# Minibinder mutants against a Xanthomonadaceae sensory transduction regulator

Target, a sensory transduction regulator from Xanthomonadaceae: MKRLPVATALLAASICPPLFAAPPTPKAEAPATQAGADAALGQRLRALGLEPQVDGDGDYRLLFALDGGRQQVTYVRSHTERFGQLEIREIWSPAYQAPGDTLPADIANRLLQDGQENILGAWVRQDGTAIYVTRVPADLAGASLSDAIEATTRAADAMEAQLTPGKDRF

Starting minibinder: MIDFEGDAQAIYRALLRRVVRELKERGVYDEDTYQEARLQPSIYLGLKRKRPRNEEEAEKLVALVVNDVLAAR

Computed backbone of the complex, before any changes:
Amino acid sequence: MKRLPVATALLAASICPPLFAAPPTPKAEAPATQAGADAALGQRLRALGLEPQVDGDGDYRLLFALDGGRQQVTYVRSHTERFGQLEIREIWSPAYQAPGDTLPADIANRLLQDGQENILGAWVRQDGTAIYVTRVPADLAGASLSDAIEATTRAADAMEAQLTPGKDRF
Amino acid sequence: MIDFEGDAQAIYRALLRRVVRELKERGVYDEDTYQEARLQPSIYLGLKRKRPRNEEEAEKLVALVVNDVLAAR
């Protein structure tokens, strides 16, 4: 799985157009890869035709253009977590932020209900923020990685549209 | 000023205040940058598990958040 992706990346980019419309991304060439960025992950994302931006923590930020002029941000973490023999990569996308430091109970129950309908990922609460988090094997690549990113992005955007109609904060 | 052994919400609010102050000093404070500033410290403290243990780490985290907020514009 950690093979040299150059040939595969070129082939995947030419055959599999992006899961969304090509986002307008500035060509800001940040000075060299930020500390903590997983270069192999970055190459896998570019091989999918995505344009990740490295954040200050080395994680990859993706901005997707969706139907109806909507946008959604999704992050793919460079840092991985371990559980026994599993090495896990987290993909996350925020969907809602309450005014206070917790979620209202009706919103929290709605998120739990929505989690029952989703095959991948789960909702988590960070203070007053609802975030959809998908956890996959760290070496996930190709179409499976693209599917996990899409599931994360679409789950978060759909919930944002339900909870705050007419807004597109994330 | 920050009680680094104390309540996580108090740490979050202190970090947010510093981020907001920096955005205002740079003349880039608005509704959009404020909302991103509310998100990012929460993510670093929670999902990313990066709770600062001292003033040096807090200042580094504030700088990371400010950079992320500005990059997200």

All structures and binding outcomes here were predicted by a computer model, not measured.

## The acidic patch and binder helix 2

Taken together, K48R, D68E and A72G appeared to strongly disfavor predicted binding relative to the starting design, the initial reference. On binder helix 2, K48 had formed salt bridges with an acidic patch of target D55, D57 and D59. On helix 3, D68 had hydrogen-bonded to the target G56 backbone, and A72 had grazed target R61. The mutant kept its charges but could not be placed confidently, suggesting that charge alone was insufficient.

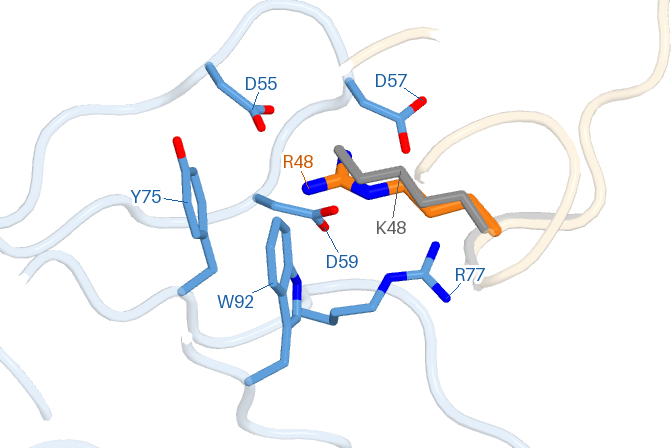
K48R overlaid on the reference pose near target D55, D57 and D59, with the old side chain gray, the new one orange and target residues blue. These views use one predicted model apiece and draw its polar contacts as dashes; the discussion ignores those that don't recur across predictions.

The binder was altered by E36M and K50I, and its predicted grip loosened sharply. E36, on helix 2, had only brushed target Y75, whereas loop residue K50 had made a salt bridge with target D57. Isoleucine cannot form that pair, which may be why no reliable pose emerged.

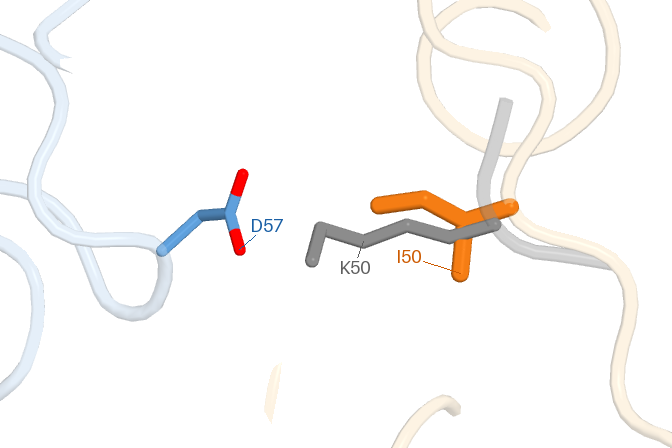
K50I overlaid on the reference pose beside target D57.

Incorporating E36N, L39F and A72M was predicted to reduce affinity greatly. Binder L39 had rested against target P94, while the other two positions had made marginal contact. A bulkier ring may have fitted poorly there, but the mutant's placement was too uncertain to tell.

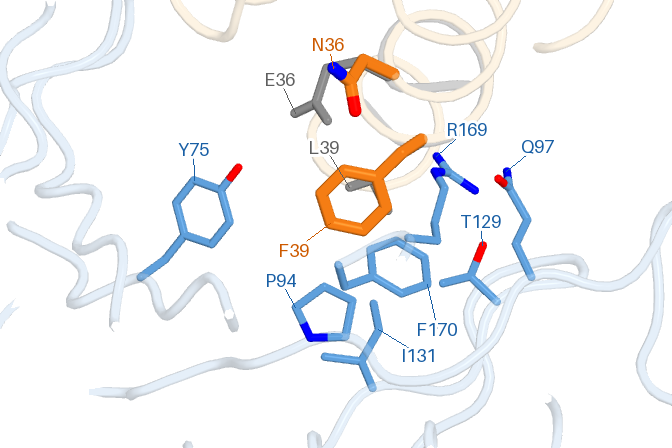
L39F and E36N with target Y75, P94 and F170.

As a set, D7S, Q9S and I43L appeared to favor predicted binding, and this mutant became the reference. Binder loop position 7 had no steady contact in either form. On helix 1, S9 still packed against target D101 but lacked glutamine's hydrogen bond to D127. Binder position 43 exchanged target W92 and I131 for Y75, an aromatic surface that may suit leucine's shape. Nearby, binder S42 traded a hydrogen bond to target D127 for one to T129, and binder Y44 gained one to the target D57 backbone, although binder K48 lost its salt bridge to that aspartate. No single mutation could be credited.

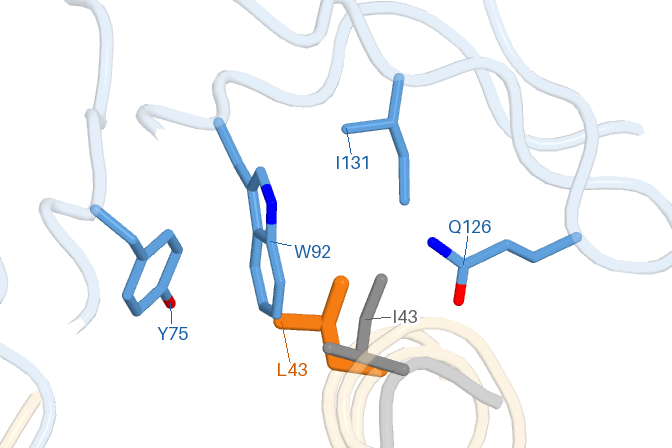
I43L among target Y75, W92, Q126 and I131.

## Around target W92 and G56

The new reference was altered by R38W, K48V and D68I. Its modelled grip was thereby much loosened, leaving no dependable pose. Binder R38 had hydrogen-bonded to target Q97 and A98, binder K48 had paired with target D55 and D59, and binder D68 had bonded to target G56. Hydrophobic replacements probably suited these polar sites poorly.

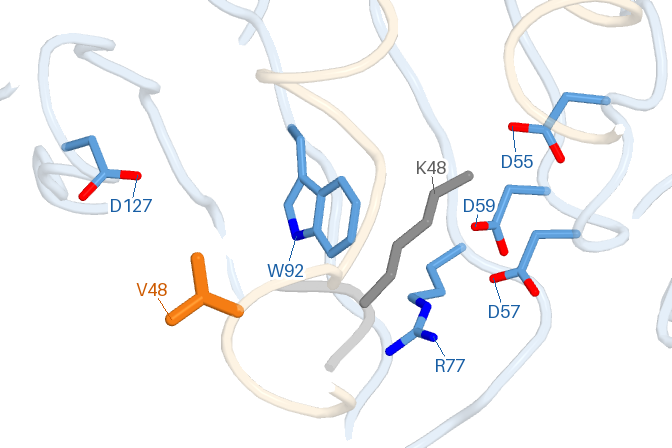
K48V overlaid on the reference pose near target D55, D59 and W92.

Introducing S9A, L47P and L64I was expected to cut affinity severely. Binder L47 had lain against target W92, Q126 and I131, with a backbone hydrogen bond to Q126. Proline may have distorted helix 2 there, though the mutant also changed the binder residues touching target D101 and G56.

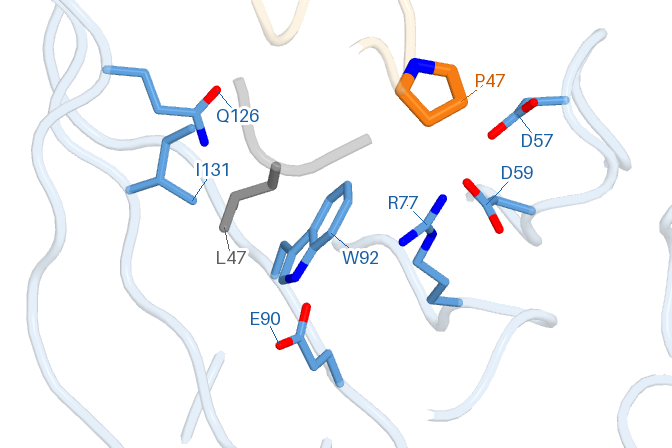
L47P overlaid on the reference pose near target W92, Q126 and I131.

As a pair, K48I and L64I appeared to weigh heavily against predicted binding. Binder L64, which had met target G56 from helix 3, changed only in branching. Position 48 lost the positive charge facing the target's aspartates, a plausible cause that this pair did not isolate.

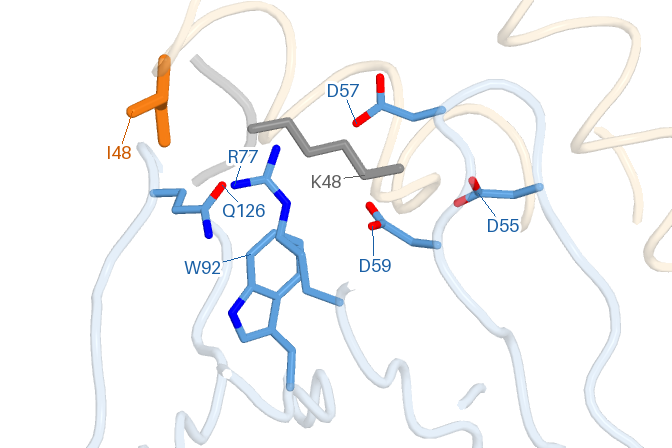
K48I overlaid on the reference pose near target D55, D57 and D59.

The binder was changed by Q35Y and L47N, and its computed hold became far weaker. On helix 2, Q35 had packed against and hydrogen-bonded to target R169. No trustworthy pose remained, but tyrosine may have disrupted that contact, and a small polar asparagine would probably cover target W92 and I131 poorly.

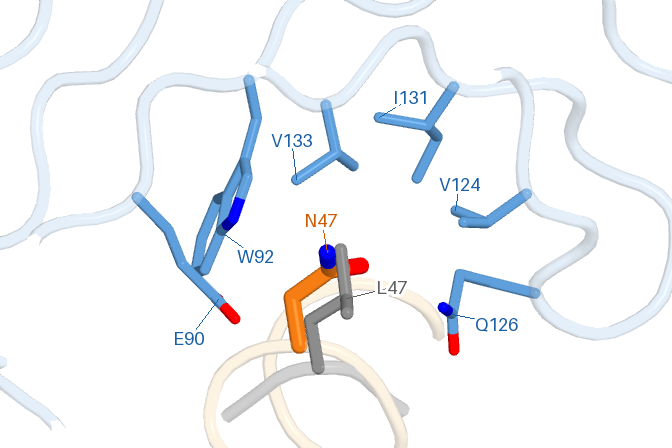
L47N with target W92, V124, I131 and V133.

Incorporating Y12S and K48Y was predicted to lower affinity steeply. Binder Y12, on helix 1, had only skimmed target Q97. Tyrosine at binder position 48 offered a ring near target W92 but no charge for D55 and D59, so lost salt bridges were again a likely factor.

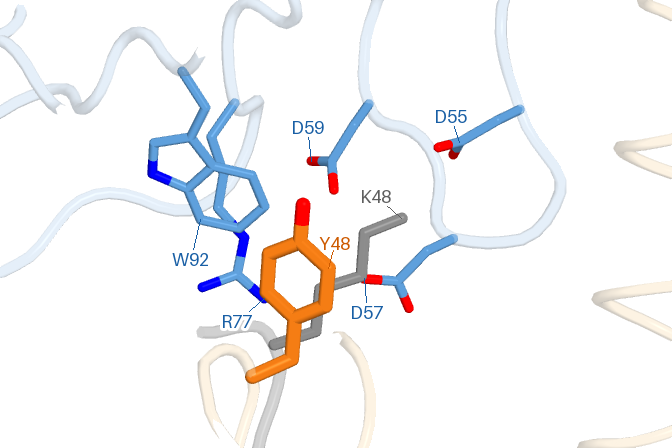
K48Y overlaid on the reference pose near target D55, D59, R77 and W92.

## Around target Y75 and Q126

In combination, R13S, L43Q and D68L appeared to strongly disfavor modelled binding. Binder R13 had formed a salt bridge from helix 1 to target D101, which serine could not retain. The mutant also put a polar group against target Y75 and removed the side chain bonded to target G56. Any of these could have mattered.

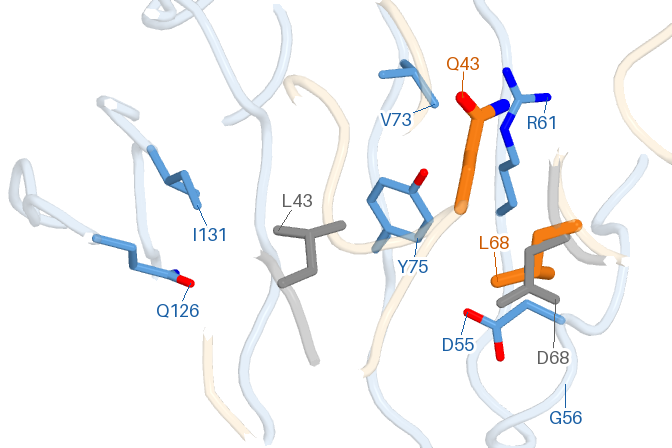
L43Q and D68L overlaid on the reference pose near target D55, G56 and Y75.

The binder was altered by Q40F, D68H and A71N, and its predicted grip slackened greatly. Binder Q40 had hydrogen-bonded to target Y75, which a phenylalanine side chain cannot do, while binder A71 had scarcely reached target Q53. Histidine removed a negative charge close to target D55, but any benefit was apparently outweighed.

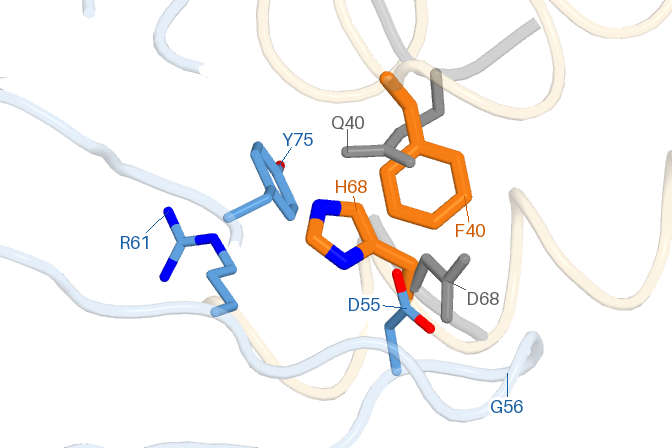
D68H and Q40F overlaid on the reference pose near target D55, G56, R61 and Y75.

Adding L39Y, Q40Y and L47K was expected to reduce affinity drastically. Binder L39 had packed against target P94 and F170, and binder L47 against target W92 and I131. With no credible pose, crowding by the tyrosines and a charge on a nonpolar surface both remained possible explanations.

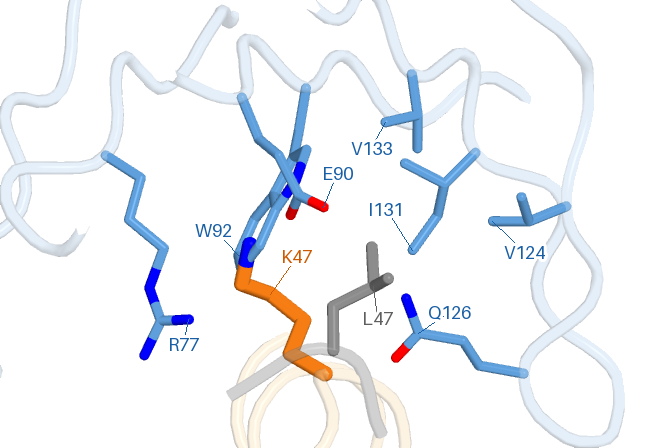
L47K overlaid on the reference pose near target E90, W92 and I131.

Taken together, A8S, E25R and S42A appeared to favor predicted binding, and all three entered the reference. On helix 1, S8 made a hydrogen bond to target Q126 where alanine had made no steady contact, while position 25 stayed out of the interface. Binder A42 gave up serine's hydrogen bonds to target Q126 and T129, touching both only lightly. Binder L47 lost target Q126 and gained V124, and binder Q35 stopped packing against target R169. The new bond and nonpolar contact may have outweighed the losses.

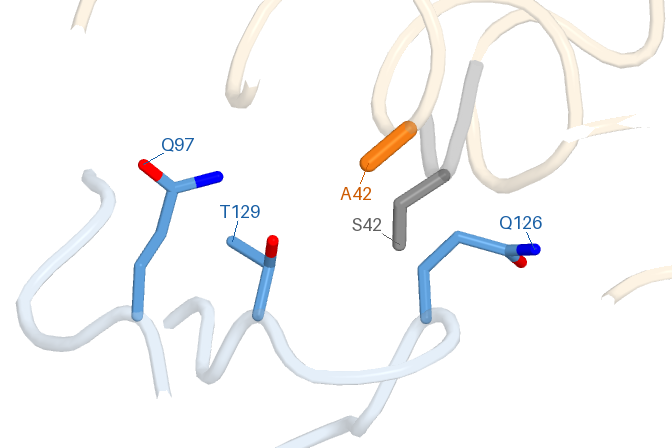
S42A with target Q97, Q126 and T129.

That reference was altered by R18E and P41A. Its predicted grip was thereby tightened, and both mutations were carried forward. Neither position had steady target contact before or after, so direct contacts did not explain the gain. Replacing proline may have steadied helix 2, where Q35 regained packing and a backbone hydrogen bond with target R169, and binder K48 recovered its salt bridge to target D57. A contribution from R18E could not be excluded.

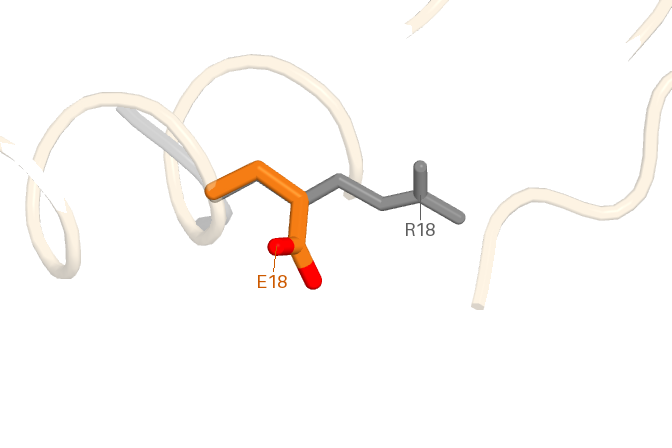
R18E, with no target residue near enough to be drawn.

## Target R169, D101 and the acidic patch

Incorporating R38W, K48H and D68L was predicted to reduce affinity sharply, and the mutant found no convincing pose. Binder K48 had been paired with target D55, D57 and D59, a role for which the shorter, mostly neutral histidine seemed ill suited. Polar contacts with the target A98 and G56 backbones were also at risk.

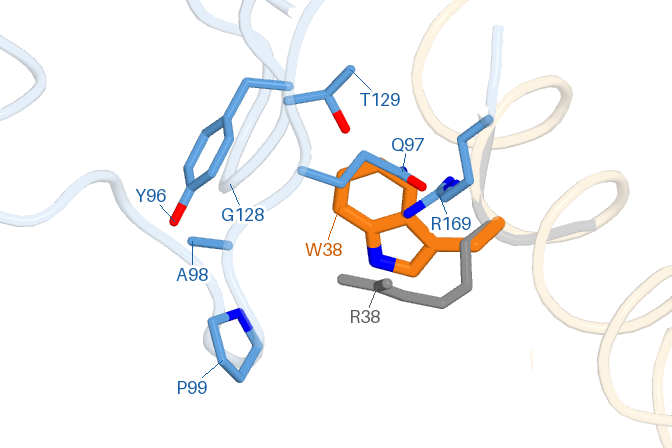
R38W overlaid on the reference pose near target Q97, A98 and R169.

Together, S9F and Q35R appeared to disfavor predicted binding, though less severely. Binder F9 packed against target G100, D101 and D127 but lacked the hydrogen bond that S9 had by then formed with D127. Binder R35 still touched target R169, but like charges replaced the hydrogen bonds. Although binder S8 gained a bond to target D127, binder Y12 lost its packing there and binder R13 lost its salt bridge to target D101. The added bulk apparently did not compensate.

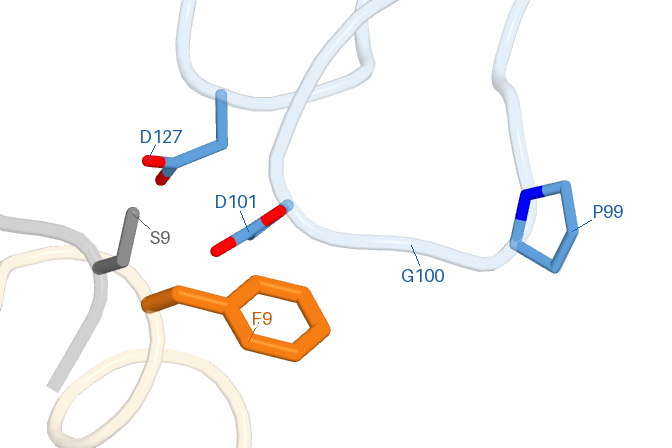
S9F with target P99, G100, D101 and D127.

The binder was modified by Q35E, Y44A and L47T, and its computed hold weakened greatly. Binder Y44 had packed against target D57 and bonded to its backbone, while binder L47 had covered target W92, V124, I131 and V133. The smaller replacements probably surrendered more than glutamate could gain beside target R169.

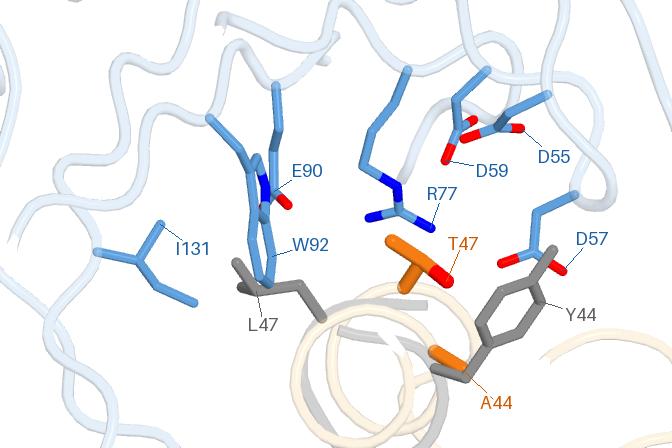
L47T and Y44A with target D57, W92 and I131.

Introducing Y44S, D68H and A71S was expected to lower affinity by a wide margin. Binder A71 had bonded to target Q53 through its backbone, which serine could in principle preserve. Disturbed contacts of binder Y44 and D68 with target D57 and G56 seemed likelier causes, though the pose was too uncertain to confirm this.

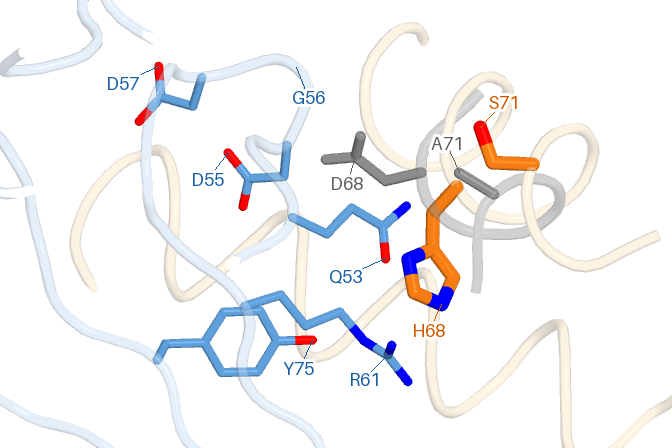
D68H and A71S overlaid on the reference pose near target Q53, D55 and G56.

## The whole interface

The best design carried D7S, A8S, Q9S, R18E, E25R, P41A, S42A and I43L, and was predicted to bind far better than the start, with a confidently modelled interface.

Final sequence: MIDFEGSSSAIYRALLREVVRELKRRGVYDEDTYQEARLQAALYLGLKRKRPRNEEEAEKLVALVVNDVLAAR

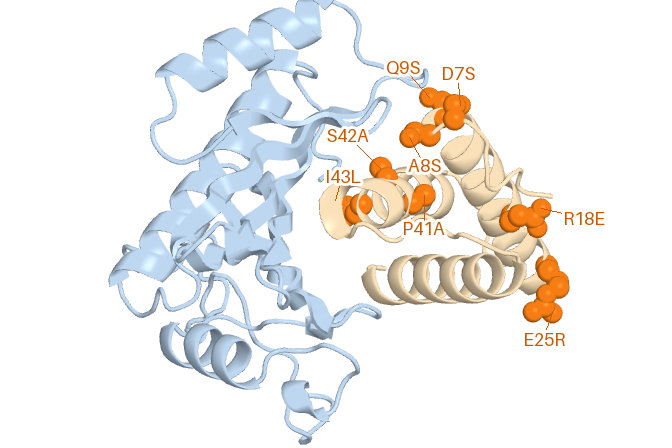
The final complex, with the target pale blue, the binder pale orange and side chains that differ from the start as orange spheres.

The predictions favored a binder anchored by helix 2, with lysine at 48 facing target D55, D57 and D59, and tyrosine at 44 and lysine at loop position 50 also engaging target D57. They favored leucines on the nonpolar surfaces: binder L47 on target W92, V124, I131 and V133, binder L39 on target P94 and F170, and binder L43 on target Y75. Around these, polar binder residues R13, Q35, R38, Q40 and D68 met target D101, R169, Q97, Y75 and G56, respectively.

Predicted gains came in mutants that kept these anchors' chemistry and included small residues: serines at binder positions 7 to 9 and alanines at 41 and 42. The predictions argued against replacing binder K48 (even with arginine), making L47 polar or proline, shrinking Y44, replacing D68, or putting aromatic rings at 9, 35 and 38 to 40. Because every mutant combined several mutations, these preferences for single positions remained inferences.